Researcher: The target is a DUF985 domain-containing protein from unclassified Bacteroidota.

Target sequence: MNTTAENIIRNYKLLPHPEGGFYCETYRSPDEISVGGKLRNTATAIYYLLNDQDKSHFHRLSSDELWFFHQGEPLEILKIDEAGNFSISILGVNDNMGGVPQLVIRAGTWFASRVKGGNGFSLVSCVVAPGFNFADFEMGNRAQLIALYPHLRAEIEEMSL

Starting minibinder: QPDPFESLLQFAEYLRKLYRDGNLTLEKVEEYLSKNFPDPEEYEQAEETAEFFMKLIEKKEKQ

Backbone model:
Amino acid sequence: MNTTAENIIRNYKLLPHPEGGFYCETYRSPDEISVGGKLRNTATAIYYLLNDQDKSHFHRLSSDELWFFHQGEPLEILKIDEAGNFSISILGVNDNMGGVPQLVIRAGTWFASRVKGGNGFSLVSCVVAPGFNFADFEMGNRAQLIALYPHLRAEIEEMSL
Amino acid sequence: QPDPFESLLQFAEYLRKLYRDGNLTLEKVEEYLSKNFPDPEEYEQAEETAEFFMKLIEKKEKQ
């Protein structure tokens, strides 16, 4: 693992995430709103670090998730919408490769991510609004995703847990 | 004694493998924790990591 990435993980006390990578929750709003008859905090935020030896595997949320690039290499975010349309966004500060430092993953989108180029690490923040709750989080099942999106078999096999 | 950071990484990979294979259980989590995390502070971090995985299984069983 990259020495800078390891130092960040230790200093920020990041924990392994089931999807892959490392995170810690830095903010959870004490204010709540009603969403479909369920209470949710208005927003939550995490630090998230992905190293080159790991992947954020396909998962989805019932809320929008904003991603903010901080440090390291650009991050590729692979997305499958409900219609089965595939796209890749680049999160990073160097836009001559098409990157942007901020983007949103809309609720209901299956998404996965990896360090662009396969070397180094990416440190980002993720904000979920309405805030994160386990009931809204779904890890992608490889076989189920392939059944839904057979035209994306290769991508799903590579990026699913 | 192993580096606590490396021990936590190994545990997370073990949990991911069990989750992927449909073999993750509370018994296996508790067994691993007791054998590999004797320091209470390290145990707390490992237990927190495992809680996220266990909540994913709980949700899946209710579907």
């Amino acid at each position: 693992m990259n020495t800078t990435a390891e130092n960040i993980i230790r200093n920020y006390k990041l924990l392994p995430h089931p999807e892959g990578g490392f995170y810690c929750e830095t903010y959870r709003s004490p204010d709540e709103i009603s969403v479909g008859g369920k209470l949710r905090n208005t927003a939550t935020a995490i630090y998230y670090l992905l190293n080159d030896q790991d992947k954020s595997h396909f998962h989805r949320l019932s809320s929008d998730e904003l991603w903010f690039f901080h440090q390291g290499e650009p991050l590729e975010i692979l997305k499958i919408d409900e219609a089965g349309n595939f796209s890749i966004s680049i999160l990073g500060v160097n836009d001559n490769m098409g990157g942007v430092p901020q983007l949103v993953i809309r609720a209901g989108t299956w998404f996965a991510s990896r360090v662009k180029g396969g070397n180094g690490f990416s440190l980002v923040s993720c904000v979920v609004a309405p805030g994160f709750n386990f009931a809204d989080f779904e890890m992608g099942n490889r076989a189920q995703l392939i059944a839904l999106y057979p035209h994306l078999r290769a991508e799903i096999e590579e990026m699913s847990l | 004694q192993p580096d606590p950071f490396e021990s936590l990484l190994q545990f997370a990979e073990y949990l991911r493998k069990l989750y992927r294979d449909g073999n993750l259980t509370l018994e296996k989590v508790e067994e691993y924790l007791s054998k590999n995390f004797p320091d209470p502070e390290e145990y707390e971090q490992a237990e927190e990591t495992a809680e996220f995985f266990m909540k994913l299984i709980e949700k899946k069983e209710k579907q």

Modeller: Every structure and effect on binding here is computed, a prediction model's judgement of the interface rather than a measurement.

Researcher: Imagine the starting binder with F52R and K59M. How would its affinity compare?

Modeller: Predicted affinity is far lower. In the binder's third helix, Phe52 nestles among target His17, Pro18, Tyr23, Phe132, Phe134 and Phe137, while Lys59 hydrogen-bonds to the target backbone at Ala135 and Phe137. The variant docks differently, with Arg52 at target Lys13 and Leu15 and Met59 lacking a steady partner. That aromatic patch probably suits a charge poorly, but either mutation could be responsible.

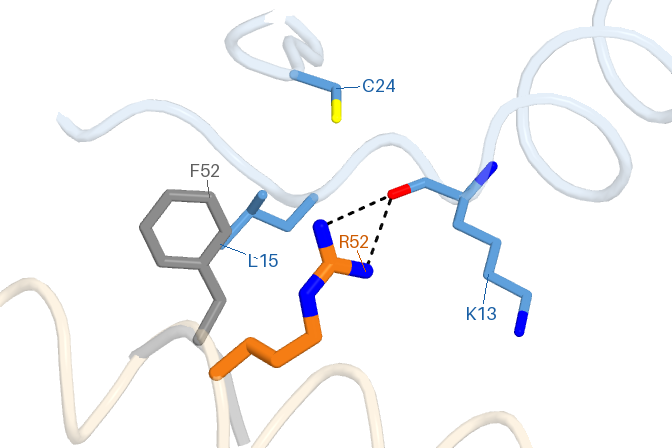
F52R beside target Lys13, Leu15 and Cys24, with the old side chain gray, the new one orange and target residues blue. Only one of the repeated predictions is pictured each time, with dashes for its possible hydrogen bonds; the description keeps to bonds found in a majority of the models.

Researcher: Does D3Y give better affinity than the running best, still the starting design?

Modeller: No, predicted affinity is about equal. Binder Asp3, in a loop, forms a salt bridge with target Arg10 but sits near the like-charged Glu6. Tyrosine lies against target Ile9, Arg10, Lys13 and Leu14, hydrogen-bonding to Leu14's backbone. The gains may simply offset the lost salt bridge.

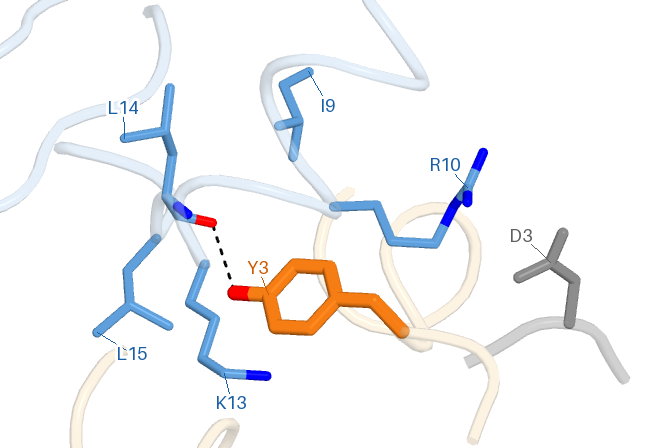
D3Y with target Ile9, Arg10, Lys13 and Leu14.

Researcher: I only have budget for variants that improve binding. Does L9I with F52M qualify?

Modeller: It doesn't; predicted binding is flat. In the binder's first helix, Ile9 meets target Phe22 just as leucine does. Met52 keeps target Pro18, Tyr23 and Phe134 but gives up His17, Phe132 and Phe137, while binder Leu56 picks up Phe134. An aromatic ring at 52 seems dispensable.

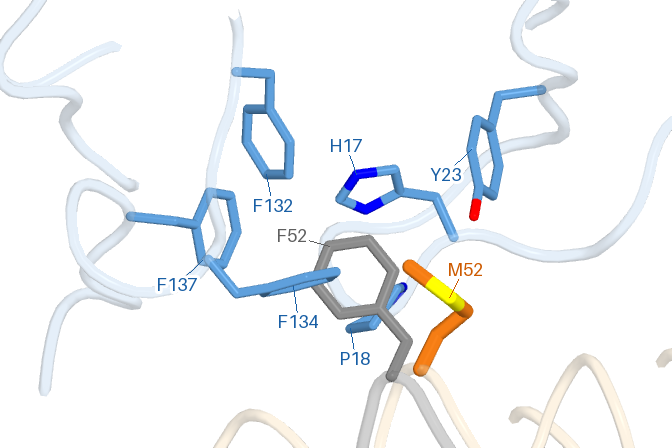
F52M with target His17, Pro18, Tyr23, Phe132, Phe134 and Phe137.

Researcher: Suppose the only change is F5I. How does affinity compare?

Modeller: It is predicted to be higher, making this the running best. Ile5, in the first helix, retains phenylalanine's contacts with target Met1, Glu6, Ile9 and Arg10 and adds Phe22, so the branched shape may fit better. Elsewhere, binder Leu56 and Lys59 gain target Phe134, and binder Glu13 no longer sits near the like-charged target Asp54.

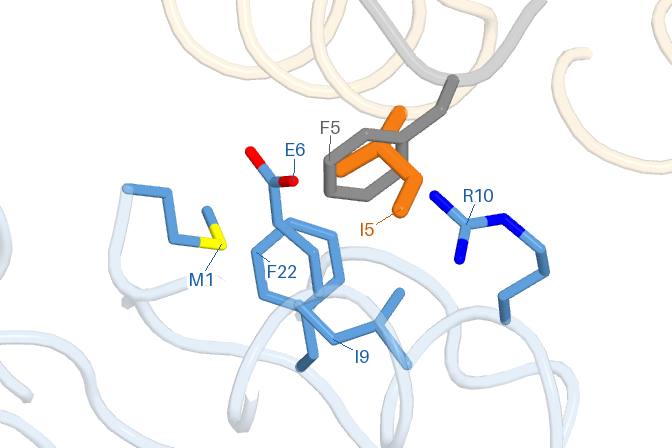
F5I with target Met1, Glu6, Ile9, Arg10 and Phe22.

Researcher: With Ile5 carried forward, does T49V improve affinity?

Modeller: No, modelled affinity is about the same. Binder Thr49, in the third helix, rests on target Pro16. The similarly shaped valine keeps that contact and adds target Leu15, suggesting that threonine's hydroxyl isn't essential.

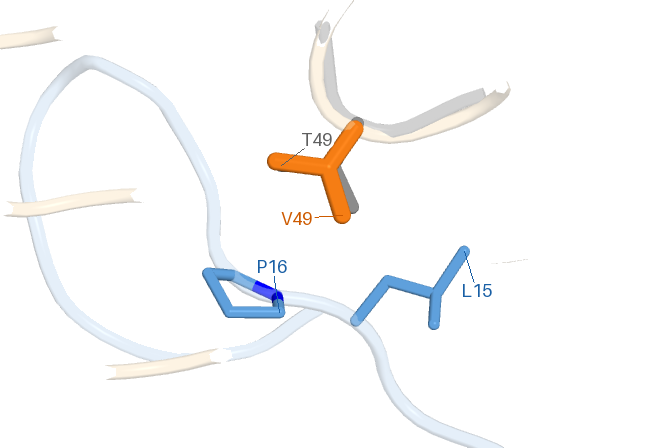
T49V with target Leu15 and Pro16.

Researcher: Does A12R with E48P earn a place in the budget?

Modeller: It doesn't; predicted binding falls sharply. Binder Ala12 sits against target Pro16, and binder Glu48 against target Leu15. The variant can't be placed reliably, so its contacts are unknown. Arginine may crowd a space suited to alanine, and proline may disrupt the third helix, but this round can't separate them.

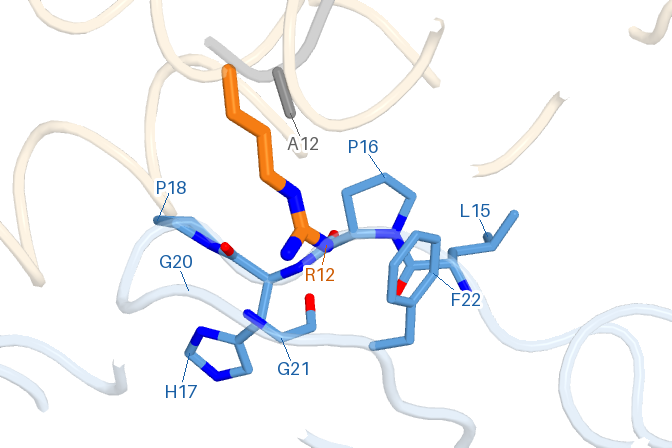
A12R overlaid on the earlier pose, near target Leu15, Pro16, His17 and Phe22.

Researcher: Picture the running best with just F53V. Where does affinity land?

Modeller: Far lower, by prediction. Binder Phe53 lies against target Pro18, which the shorter valine hardly reaches. Aromatic rings pair well with proline, so that loss plausibly matters. Binder Gln45 and Leu56 also lose target Leu15 and Met139 respectively, though binder Tyr19 gains a hydrogen bond to Met139's backbone.

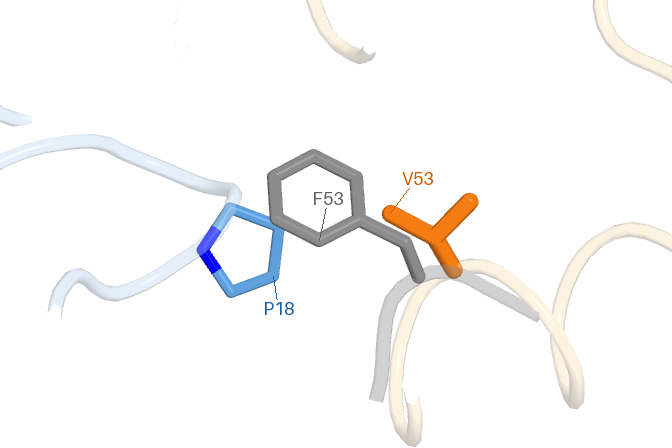
F53V with target Pro18.

Researcher: Does L8Y beat the running best on affinity?

Modeller: No, computed affinity is much poorer. Both leucine and tyrosine at this first-helix position touch target Pro16, and binder Leu9 even gains target Met1. The contacts don't explain the drop; perhaps the bulkier, more polar ring fits awkwardly.

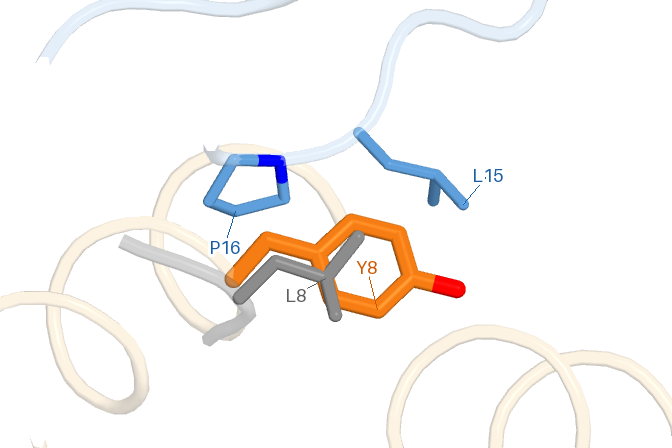
L8Y with target Leu15 and Pro16.

Researcher: Would T49N qualify as an improvement?

Modeller: It wouldn't; expected binding goes down steeply. Binder residue 49 leaves target Pro16, and the asparagine hydrogen-bonds to the backbone of target Phe134 and Phe137. The binder shifts, bringing its Ile57 onto target Pro18 while its Ile5, Tyr19 and Glu48 lose target Arg10, Leu161 and Leu15 respectively. Since valine is tolerated, this spot seems to prefer a compact branched side chain to a polar amide.

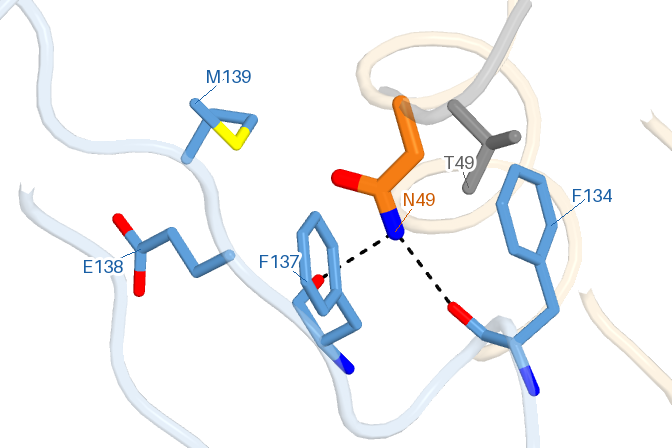
T49N with target Phe134, Phe137, Glu138 and Met139.

Researcher: Imagine E48K as the sole difference. How would affinity compare?

Modeller: It is predicted to be roughly unchanged. Binder Lys48 leans on target Leu15 as glutamate does. The contact probably uses the hydrocarbon stretch both share, with charge mattering little.

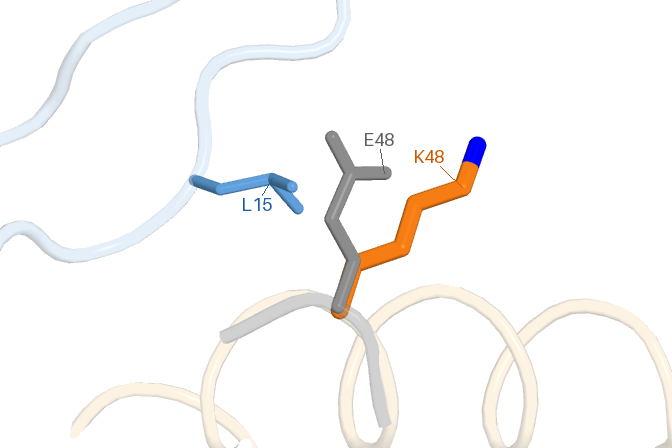
E48K with target Leu15.

Researcher: Do F52P and K59Q together give better affinity?

Modeller: Yes, predicted affinity is better, and both join Ile5 in the running best. Of phenylalanine's broad target patch, Pro52 keeps only Pro18 and Phe134. Gln59 touches target Phe134 and Ala135, without lysine's backbone hydrogen bonds to Ala135 and Phe137. Binder Tyr19 and Leu56 also lose target Leu161 and Met139 respectively. These contacts don't account for the gain, especially as proline usually strains a helix, and neither mutation can be credited alone.

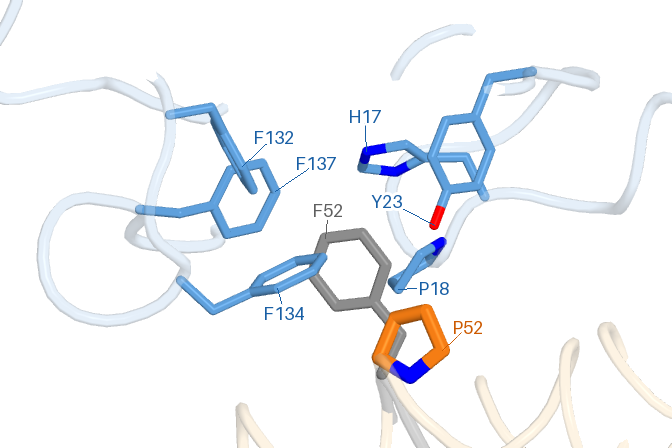
F52P with target His17, Pro18, Tyr23, Phe132, Phe134 and Phe137.

Researcher: On that background, is E48R with F53L worth the budget?

Modeller: It isn't; modelled binding goes down. Binder residues 48 and 53 still meet target Leu15 and Pro18 respectively, but binder Leu56 loses Pro18 and Gln59 loses target Phe134. Given the earlier tolerance of Lys48 and the cost of Val53, I suspect the missing ring, though this round doesn't isolate it.

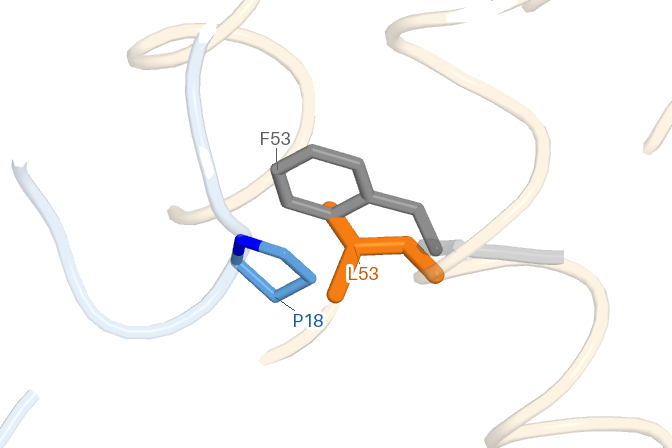
F53L with target Pro18.

Researcher: How would a version differing only by R20E compare?

Modeller: Its predicted affinity is lower. Binder Arg20, in the first helix, touches target Leu161, and so does glutamate, while binder Gln59 loses target Phe134. Reversing the charge could matter, although arginine shows no salt bridge here.

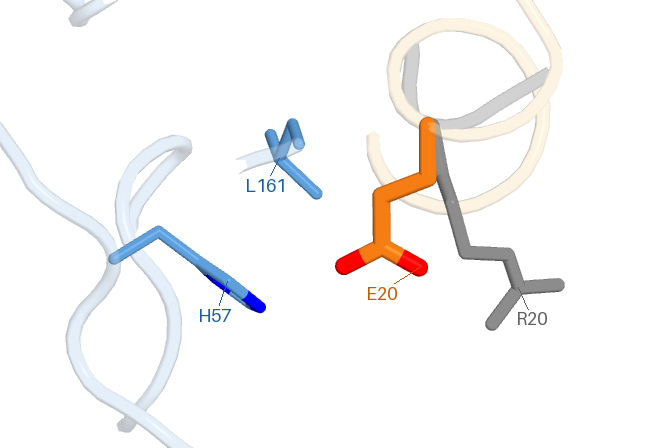
R20E with target His57 and Leu161.

Researcher: Does R20Q give better affinity than the running best?

Modeller: No, predicted affinity is poorer. Gln20 keeps target Leu161 and adds a hydrogen bond to target Pro18's backbone, while binder Gln59 again loses Phe134. With acidic and neutral replacements both falling short, arginine's length or positive charge may be what helps.

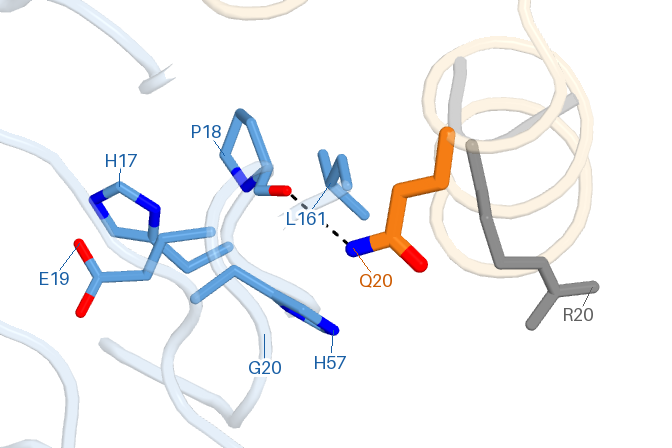
R20Q with target Pro18, Glu19, His57 and Leu161.

Researcher: Does K55P make the cut for improved binding?

Modeller: It doesn't; computed binding drops. Pro55 touches target Phe134 as lysine does, but its neighbours rearrange. Binder Leu56 trades target Pro18 and Phe134 for Met139, Gln59 trades Phe134 for a hydrogen bond to target Phe137's backbone, and binder Tyr19 regains target Leu161. A second proline may distort the third helix.

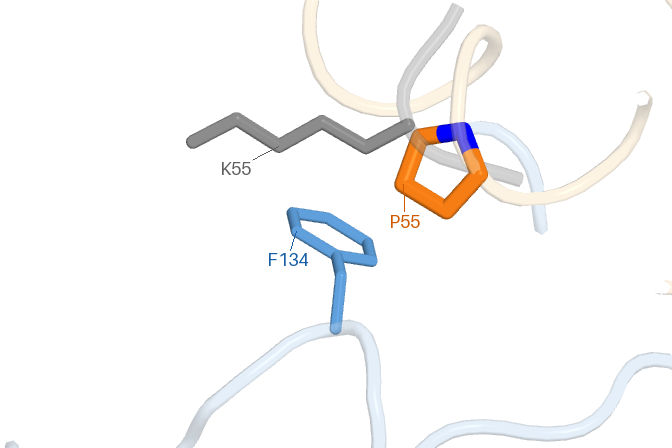
K55P with target Phe134.

Researcher: Imagine I5V and R20Q together. What happens to affinity?

Modeller: It is expected to be lower. Binder Ile5 contacts target Glu6, Ile9, Arg10 and Phe22, whereas the smaller valine only grazes Arg10. Gln20 stays on target Leu161. The lost packing looks unhelpful, but R20Q is already unfavorable alone, so valine's share is uncertain.

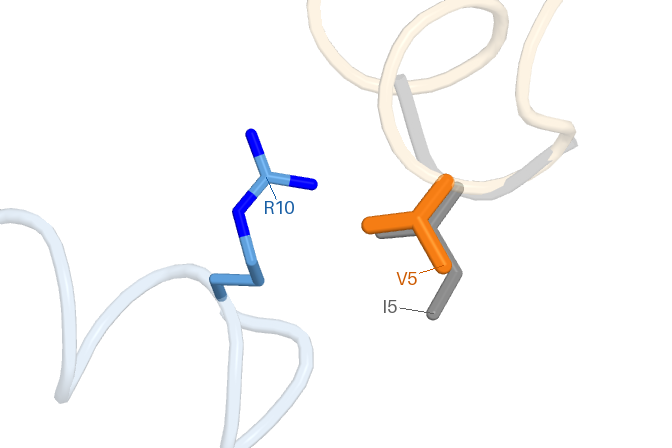
I5V with target Arg10.

Researcher: Does Q45L raise affinity over the running best?

Modeller: No, the prediction is about equal. Binder Gln45, in the third helix, only brushes target Leu15, while leucine settles against it. Extra hydrophobic contact there seems to add little.

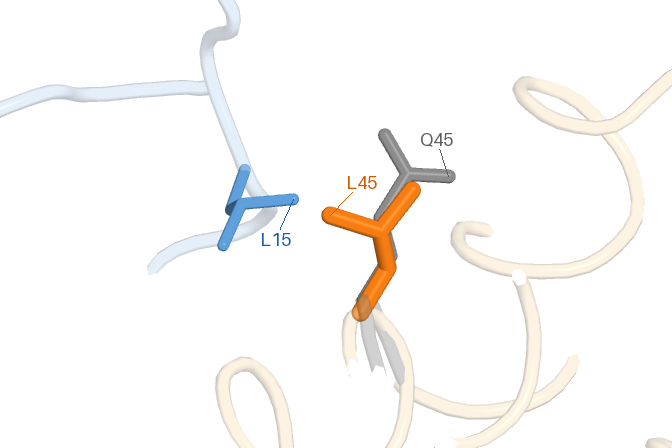
Q45L with target Leu15.

Researcher: Does T49V qualify for the budget on the present running best?

Modeller: It doesn't; predicted binding stays level. Val49 again adds target Leu15 to threonine's Pro16 contact. Binder Gln59 loses target Phe134 without evident cost, so that loss alone probably doesn't explain the earlier declines.

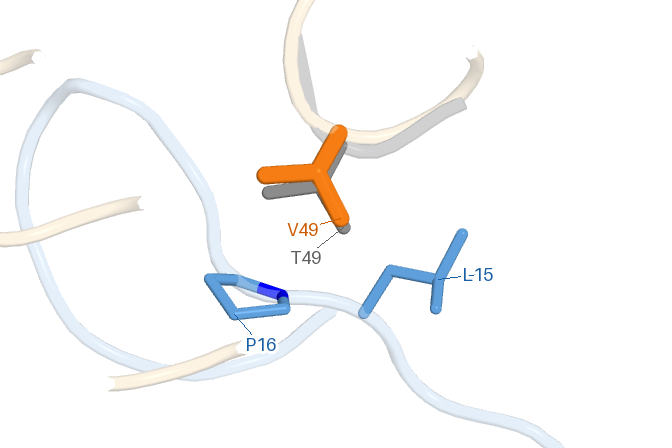
T49V beside target Leu15 and Pro16.

Researcher: Which design is best overall?

Modeller: The one carrying F5I, F52P and K59Q. It is predicted to bind better than the start, with a confidently modelled interface.

Final sequence: QPDPIESLLQFAEYLRKLYRDGNLTLEKVEEYLSKNFPDPEEYEQAEETAEPFMKLIEQKEKQ

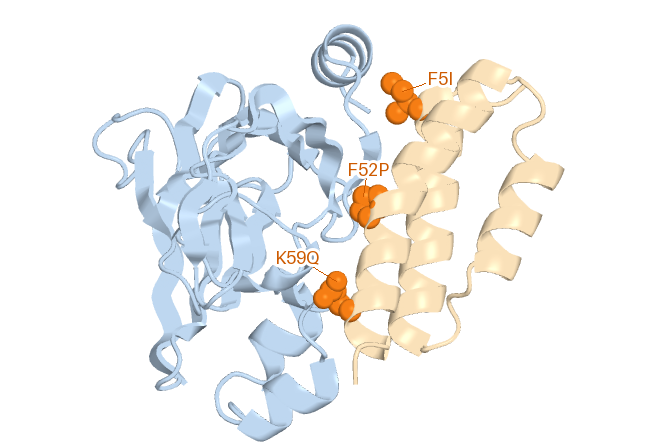
The final complex, with the target pale blue, the binder pale orange and the F5I, F52P and K59Q side chains as orange spheres.

Researcher: What does this target want from a binder?

Modeller: The predictions favor close, mostly nonpolar packing around target Pro16 and Pro18. On the binder, that means leucine at 8, probably a small residue at 12, threonine or valine at 49, and phenylalanine at 53. Isoleucine at 5 reaches target Ile9 and Phe22, and arginine is preferred at 20, beside target Leu161. Binder Pro52 and Gln59 are favored as a pair near target Phe134.

Binder Arg16 hydrogen-bonds to the backbone of target His17 and Pro18, Tyr19 rests on target Met139, and Leu56 spans target Pro18, Phe134 and Phe137, though no round varies them. Binder positions 3, 45 and 48 look more forgiving.

The predictions argue against tyrosine at 8, glutamate or glutamine at 20, asparagine at 49, a smaller side chain at 53 and proline at 55. Arginine at 12 or 52 and proline at 48 are also suspect, though each appears only alongside another mutation.